Side-chain substitutions in a nanobody modelled against biofilm stress and motility protein A

The target was the putative biofilm stress and motility protein A of Enterobacteriaceae, or possibly one domain of it. The site comprised part of a helix, a strand and the neighbouring loops. All structures and changes in binding described here were computed predictions, and none was measured.

Target sequence: MKSTTLLALVFFSTLSLSVQAAQQIDQEQAAQRQSVGVVSVSNQSGSLDDVVRALDSKATKAGASYFRIVSAGTPADSSHWRGSAEIYR

Starting nanobody sequence: QVQLQESGGGLVQAGGSLRLSCAASGSISSADDVTWYRQAPGKQREWVATMSRSGYPVYASSVEGRFTLSRDNAKNTVYLQMNSLKPEDTAVYYCNLQRSGKGYWGQGTQVTVSS

The two are predicted to dock like this:
């Protein structure tokens, strides 16, 4: 019981010191970066700015430094969004 | 209550250009999203492009590189510049403004692209 708590605290401390939110970049800036994957949202409620924040959060959790939105969309008359971003180191 | 009026549609040959306008009766600087949709006869309405409140534009893959959103807050107008038009772009184009969880629609403007 005691050992699992100590490991979690140490792990989070080191990540907090080194982790920064991923920065949104354009295609020109992305040309200089190595893509490390894609993140997506499939049912994001709200506005386009909410989609951007959700993709940023996913990119950050994936350990990426940068993301570029490559697609977004909503069905007609829907407030629910789909979106994807390429993520970079 | 916001009223939207689209304009700038018309008949154009393939490869040509049109600029659509979406004029709002009130300030668009407070809008969450401004979106263009289009609907061809017998098809479902299709998302074309959205500009966020912060001014970030996103496009459907079918129009990316050919269409450009812009806005003029002083005129409360959003523009859709459509270049390299194809017959497949033929549709009624609708402007939608989302504000405070409410959507407002214009009546649409016809775009016809001949081959």
């Amino acid at each position: 019981m005691k050992s699992t708590t100590l490991l979690a605290l140490v792990f989070f401390s080191t990540l907090s010191l080194s982790v920064q939110a991923a920065q949104q970049i354009d295609q020109e800036q992305a040309a200089q970066r190595q893509s490390v994957g894609v993140v997506s949202v499939s049912n994001q409620s709200g506005s386009l700015d909410d989609v951007v924040r959700a993709l940023d959060s996913k990119a950050t959790k994936a350990g990426a430094s940068y993301f570029r939105i490559v697609s977004a969309g909503t069905p007609a008359d829907s407030s629910h969004w789909r979106g994807s971003a390429e993520i970079y180191r | 209550q916001v009223q939207l009026q689209e304009s700038g549609g018309g008949l154009v040959q393939a490869g040509g250009s049109l600029r659509l306008s979406c004029a709002a009766s009130g300030s668009i600087s407070s809008a969450d999203d401004v979106t263009w949709y289009r609907q061809a006869p017998g098809k479902q309405r299709e998302w074309v492009a959205t500009m966020s409140r912060s001014g970030y534009p996103v496009y459907a893959s079918s129009v990316e590189g050919r269409f450009t959103l812009s806005r003029d807050n002083a005129k409360n107008t959003v523009y859709l510049q459509m270049n390299s038009l194809k017959p497949e772009d033929t549709a009624v184009y609708y402007c939608n403004l989302q504000r405070s969880g409410k959507g407002y629609w214009g009546q649409g403007t016809q775009v016809t692209v001949s081959s």

Numbering runs sequentially along each chain and follows no antibody scheme. In the starting model, binder D33, in the first complementarity-determining region (CDR1), lay against target S47 and W81 and hydrogen-bonded to the backbone of L48. In CDR2, binder T50, S52 and V58 gathered around target L48, with V58 also reaching I69. Binder S52 and S54 hydrogen-bonded to target D49, and binder Y56 to target Q24, while framework W47 covered target A72 and G73. Each round made substitutions in the incumbent, the best binder so far.

Round 1 changed D to Q at position 33, V to A at position 58 and, in CDR3, G to K at position 103. The modelled interface improved greatly, and the variant became the incumbent. Q33 kept the aspartate's contacts and added a hydrogen bond to target W81. K103 bonded to the backbone of target S78, where glycine had no stable partner, while A58 retained target L48 but lost I69. The pose shifted, bringing framework Y37 and W47 against target T74 and W81, respectively, and adding a bond from the binder's S54 backbone to target D49. No single substitution could be credited.

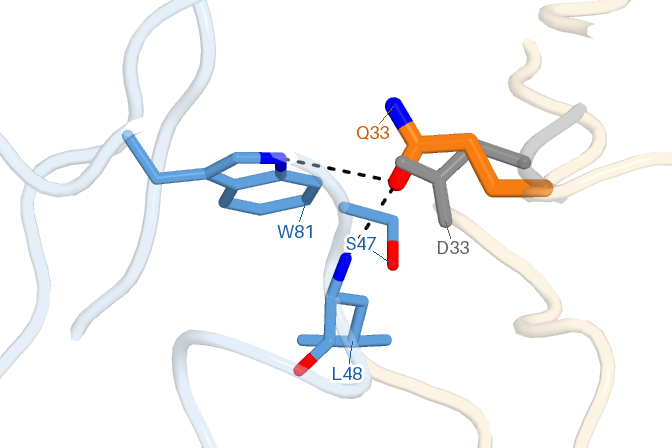
D to Q at position 33, with the old side chain in gray, the new one in orange and target S47, L48 and W81 in blue. These views use one predicted model apiece and draw its polar contacts as dashes; the text follows the consensus of the predictions, so the two can differ.

Round 2 changed Q to N at position 33, R to S at position 53 and A to P at position 58. The modelled interface deteriorated sharply, leaving no reliable pose. R53, in CDR2, had only grazed target D49, so likelier causes were asparagine falling short of glutamine's hydrogen bonds or proline distorting the backbone beside target L48.

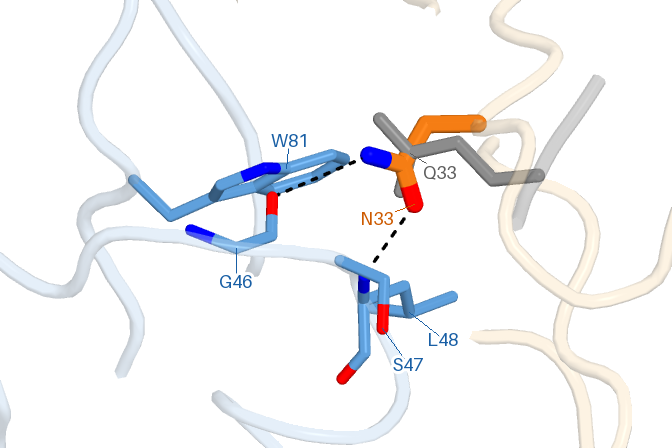
Q to N at position 33, beside target G46, S47, L48 and W81.

Round 3 combined S to G at position 52, Y to F at position 56 and A to S at position 58. A large deterioration followed, and the binder could not be placed with confidence. Glycine removed the hydroxyl that had bonded to target D49, and serine introduced polarity beside target L48, either of which could have been costly.

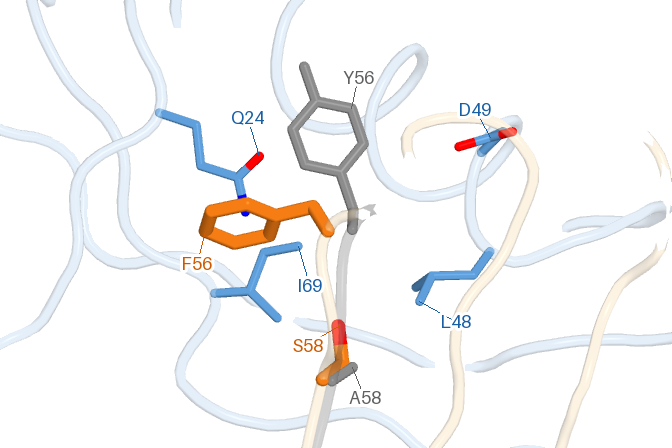
Y to F at position 56 and A to S at position 58, overlaid on the earlier pose with target Q24, L48, D49 and I69.

In round 4, S to D at position 52 and K to Y at position 103 made the modelled interface deteriorate severely. No dependable pose emerged, but the old contacts suggested that D52 would set a negative charge against target D49. Tyrosine also removed the amine suited to bonding with the backbone of target S78.

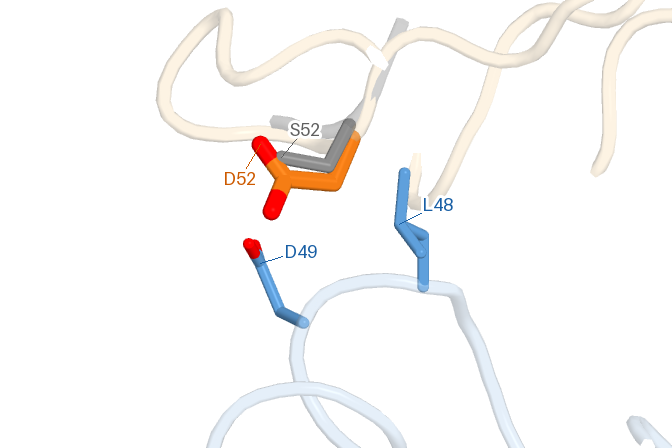
S to D at position 52, overlaid on the earlier pose with target L48 and D49.

Round 5 paired S to D at position 52 with R to W at position 53. The modelled interface deteriorated greatly, and the pose was unresolved. Repulsion from target D49 would explain both D52 variants, although the bulky tryptophan may have contributed here.

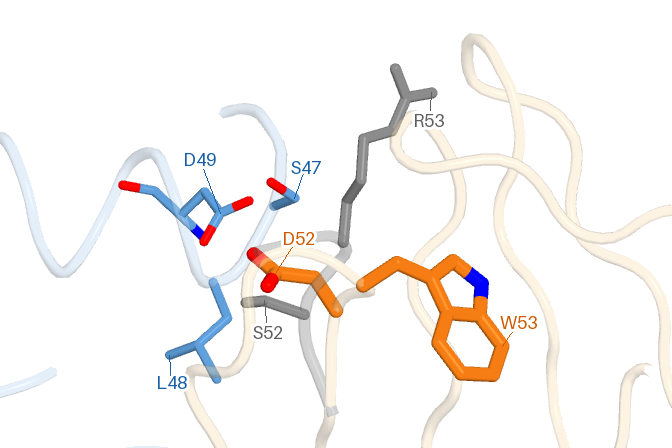
S to D at position 52 and R to W at position 53, overlaid on the earlier pose with target S47, L48 and D49.

Round 6 introduced S to K at position 54 and Y to V at position 56. The deterioration was large, with no credible binding geometry. Y56 had been only lightly engaged in this incumbent, whereas S54 had held target D49 through both side chain and backbone. Despite its complementary charge, lysine was probably too long to reproduce that arrangement.

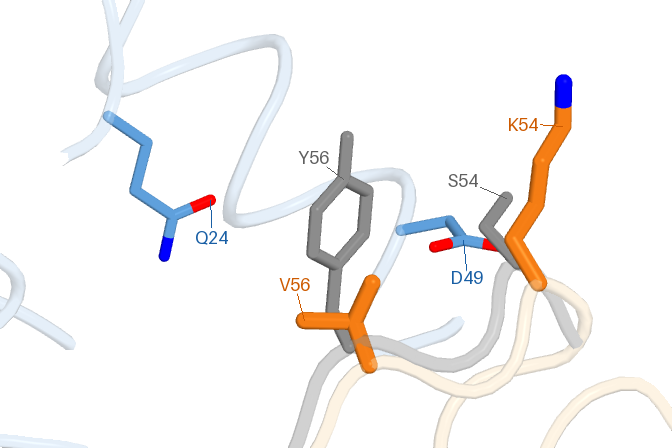
S to K at position 54 and Y to V at position 56, overlaid on the earlier pose with target Q24 and D49.

With D to Y at position 32, in CDR1, and A to S at position 58, round 7 saw the modelled interface deteriorate steeply. The pose was uncertain. D32 had merely brushed target S47, so its contacts explained little, while serine may have suited the hydrophobic target L48 less well than alanine.

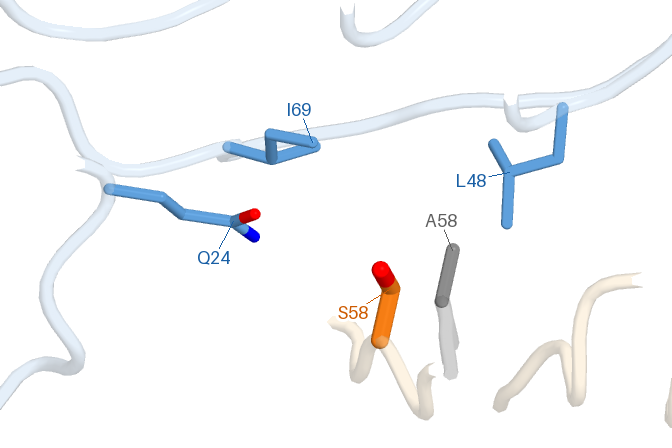
A to S at position 58, near target Q24, L48 and I69.

Round 8 changed A to V at position 58, Q to H at position 98 and K to Q at position 103. The modelled interface deteriorated greatly and lacked a trustworthy pose. Valine had been accommodated in the starting design, which pointed tentatively to CDR3, where Q98 and K103 had bonded to the target backbone at G46 and S78, respectively.

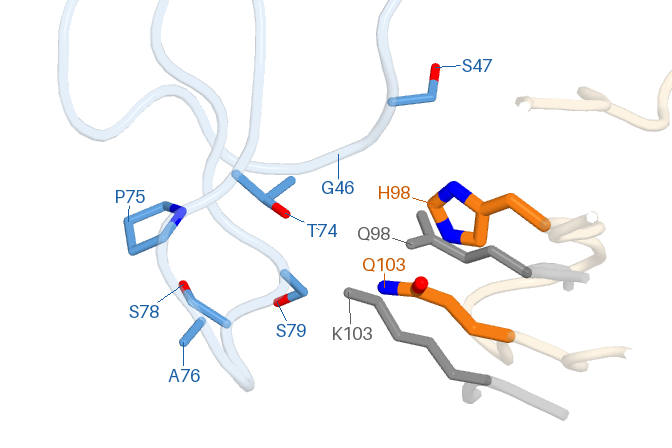
Q to H at position 98 and K to Q at position 103, with target loop residues including G46, S47, P75 and S78.

Round 9 brought together T to D at position 50, S to A at position 52 and Y to F at position 56. The result was a severe deterioration, without a reliable placement. T50 had rested against target L48 and W81, where burying a carboxylate would probably be unfavourable, and alanine could not supply serine's hydrogen bond to target D49.

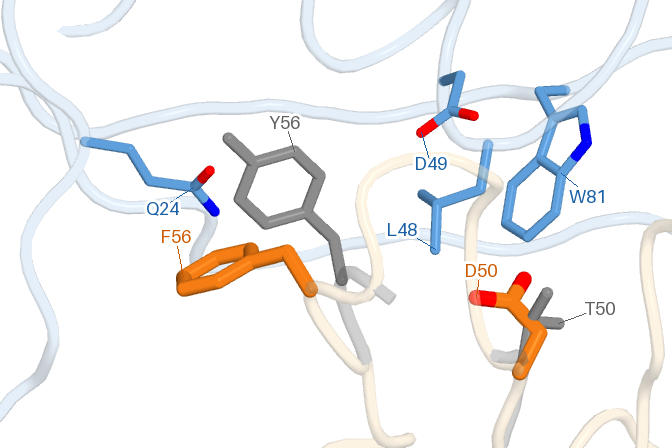
T to D at position 50 and Y to F at position 56, overlaid on the earlier pose with target Q24, L48, D49 and W81.

After Q to F at position 33 and P to L at position 57 in round 10, the modelled interface deteriorated sharply and no convincing pose remained. A phenyl ring could not replace glutamine's hydrogen bonds to target L48 and W81. P57 had scarcely met the target, but its replacement may have altered the shape of CDR2.

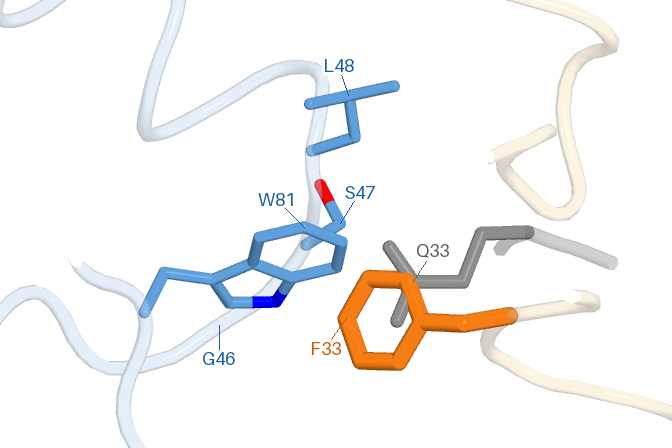
Q to F at position 33, beside target G46, S47, L48 and W81.

Round 11 changed Y to I at position 56 and K to S at position 103, and the modelled interface deteriorated greatly. I56 gained contact with target V52, but S103 lost the bond to target S78. In the shifted pose, binder Q33 no longer bonded to target W81, and binder Y37 lost both packing and a hydrogen bond at target T74. These losses suggested that lysine helped to anchor the binder against this target loop.

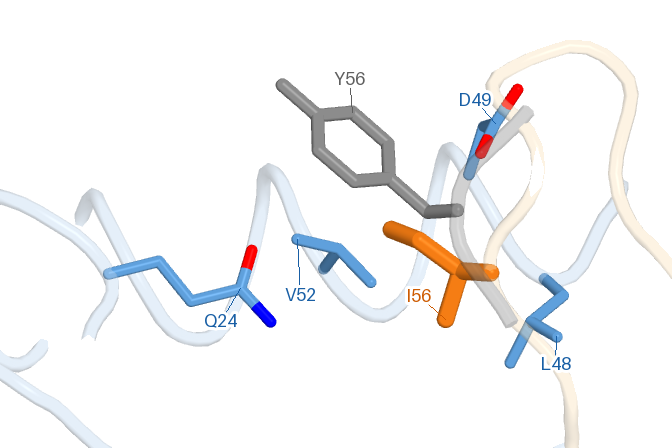
Y to I at position 56, with target Q24, L48, D49 and V52.

Round 12 changed R to K at position 53 and A to L at position 58. The modelled interface improved, and both substitutions were carried forward. K53, like arginine, only skimmed target D49. L58 extended beyond target L48 to I69 and A72, so fuller coverage of this hydrophobic patch was the likelier explanation, although it was not tested alone.

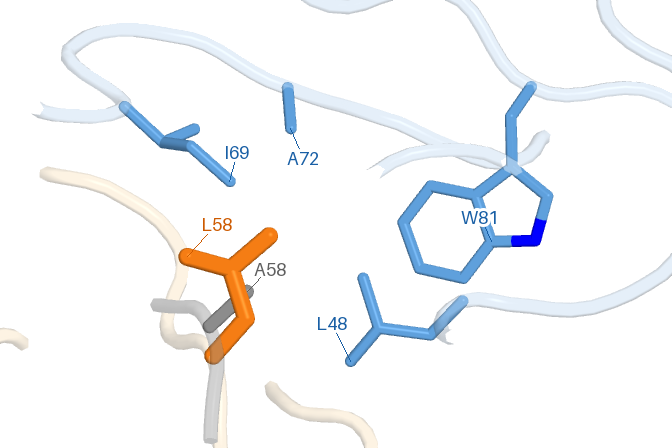
A to L at position 58, with target L48, I69, A72 and W81.

Round 13 combined Q to D at position 33, P to T at position 57 and Q to F at position 98. This improved the modelled interface and gave a new incumbent. D33 gave up target W81 but lay against S47 and L48 and kept the bond to the L48 backbone. F98 exchanged a hydrogen bond to target G46 for packing against G46 and S47, plausibly because glycine leaves room for a flat ring. Position 57 had no persistent contact before or after, while binder K103 gained a bond to the backbone of target P75. The contributions could not be separated.

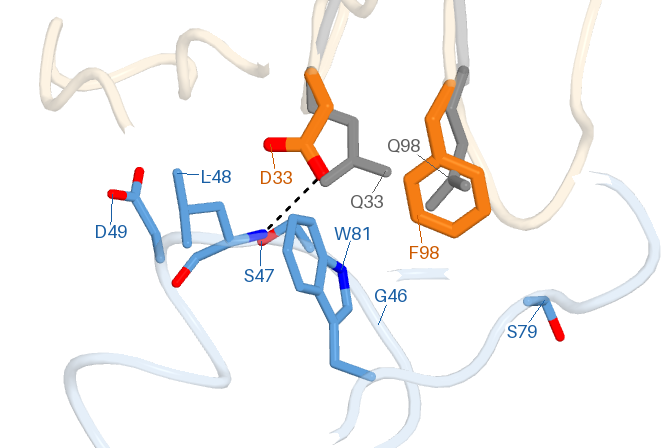
Q to D at position 33 and Q to F at position 98, with target residues including G46, S47, L48 and W81.

Round 14 introduced D to G at position 33, S to K at position 54 and Y to F at position 56. The modelled interface deteriorated severely, with no dependable pose. Each substitution removed a hydrogen-bonding group: D33 had engaged target L48, S54 target D49, and Y56, by now well packed, target Q24. As in round 6, lysine may have fitted poorly beside target D49.

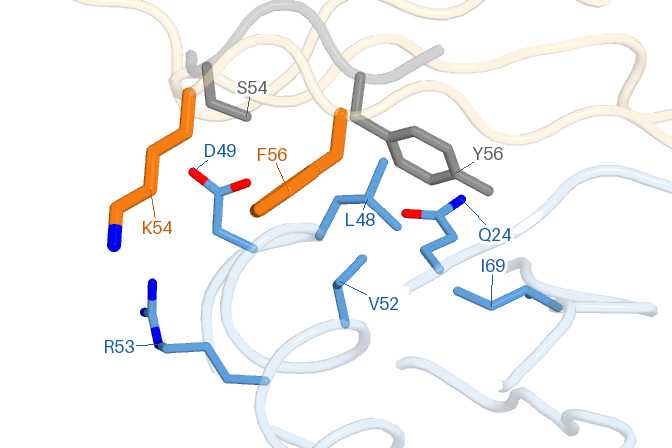
S to K at position 54 and Y to F at position 56, with target residues including Q24, L48, D49, V52 and I69.

In round 15, Y to F at position 56 and L to I at position 58 improved the modelled interface, and the variant replaced the incumbent. F56 lost the hydrogen bond to target Q24 but stayed against Q24, L48, V52 and I69, suggesting that the ring mattered more than its hydroxyl. I58 kept target L48 and traded I69 for S71 and A72. The earlier deteriorations involving F56 thus probably reflected its companion substitutions or different surroundings.

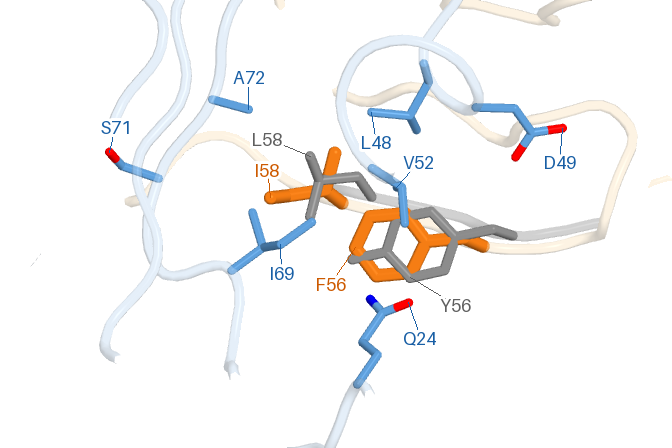
Y to F at position 56 and L to I at position 58, with target residues including Q24, L48, V52, I69, S71 and A72.

Round 16 changed D to E at position 32, D to L at position 33 and K to N at position 103. A large deterioration left the pose undetermined. Leucine's side chain could not hydrogen-bond to the backbone of target L48, and asparagine was probably too short to reach target P75 and S78 as lysine had.

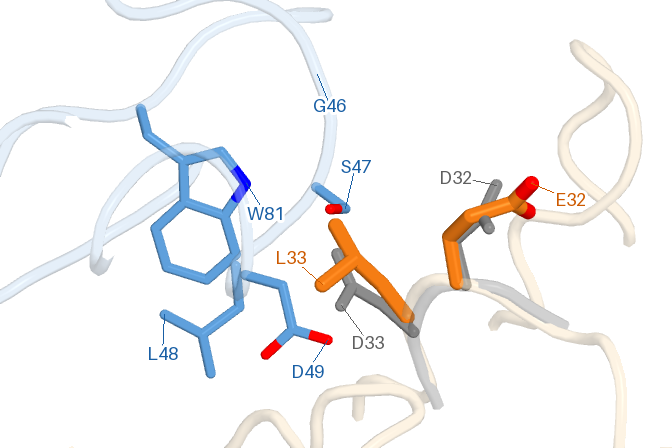
D to E at position 32 and D to L at position 33, overlaid on the earlier pose with target G46, S47, L48, D49 and W81.

Round 17 paired D to F at position 32 with S to G at position 54. The modelled interface deteriorated steeply, and no placement was reliable. Glycine removed a hydroxyl directed at target D49 and may have loosened CDR2. The marginal contact of D32 with target S47 offered little explanation.

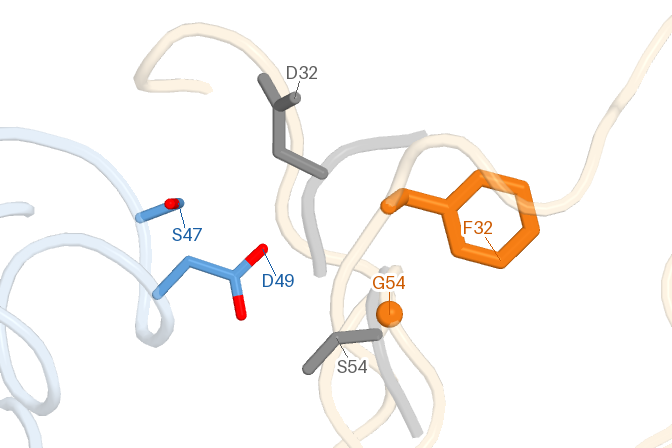
D to F at position 32 and S to G at position 54, near target S47 and D49.

With D to S at position 33, S to Y at position 52 and F to Y at position 56, round 18 produced a severe deterioration and no credible pose. Y56 had been accommodated before, so more plausible causes were Y52 crowding target L48 and D49, or S33 engaging the target backbone less well than aspartate.

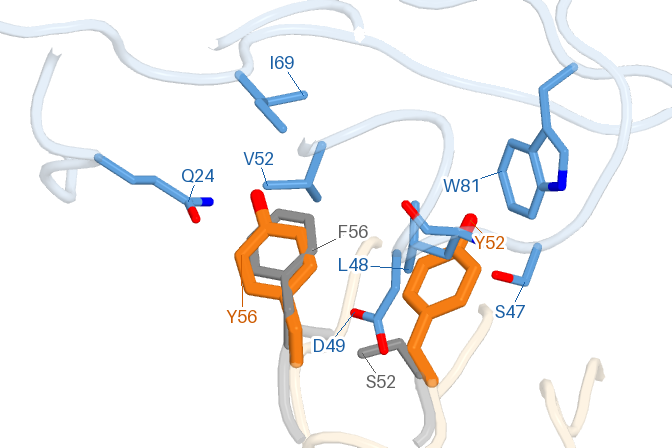
S to Y at position 52 and F to Y at position 56, overlaid on the earlier pose with target residues including Q24, L48, D49 and V52.

Round 19 changed D to H at position 32 and K to L at position 103. The modelled interface deteriorated greatly, leaving the binder's position uncertain. Leucine lacked a side-chain donor for the backbone of target P75 and S78, a likely cost, although an effect of histidine could not be excluded.

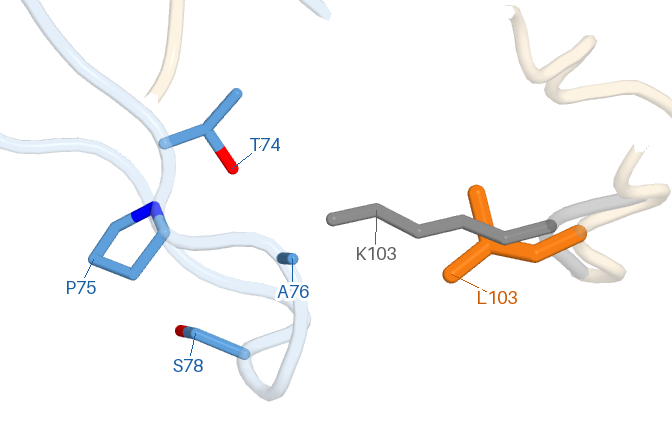
K to L at position 103, overlaid on the earlier pose with target T74, P75, A76 and S78.

The best design overall came from round 15. It differed from the start by K53, F56, T57, I58, F98 and K103, and its modelled interface was confidently predicted and greatly improved.

Final nanobody sequence: QVQLQESGGGLVQAGGSLRLSCAASGSISSADDVTWYRQAPGKQREWVATMSKSGFTIYASSVEGRFTLSRDNAKNTVYLQMNSLKPEDTAVYYCNLFRSGKKYWGQGTQVTVSS

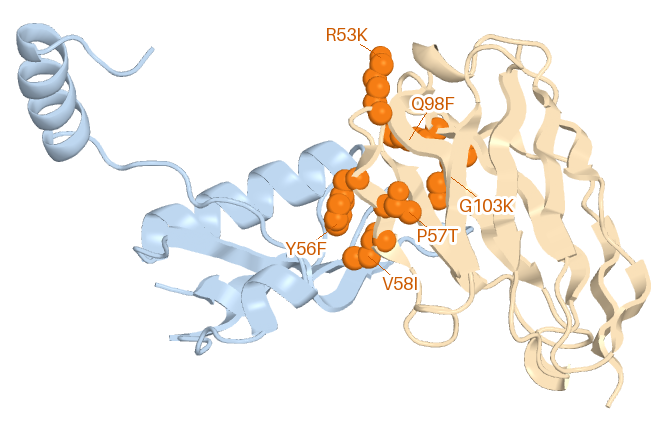
The whole final complex, with the target in pale blue, the binder in pale orange and side chains that differ from the start as orange spheres.

The predictions favoured a binder that enclosed target L48 and covered the adjacent strand, using T50, an aromatic ring at position 56 and leucine or isoleucine at position 58. They also favoured small hydroxyl-bearing residues, S52 and S54, at target D49, and aspartate or glutamine at position 33 to accept a hydrogen bond from the L48 backbone. In CDR3, F98 suited target G46 and S47, and the long donor K103 suited the backbone of P75 and S78. Framework Y37, R45, W47 and W105 covered target A72 to A76 but were never varied. Because substitutions always came in groups, the features to avoid remained inferences: acidic residues at position 50 or 52, loss of either serine at target D49, hydrophobic residues at position 33, serine or proline at position 58, and replacement of K103 or, for reasons the contacts left unclear, D32.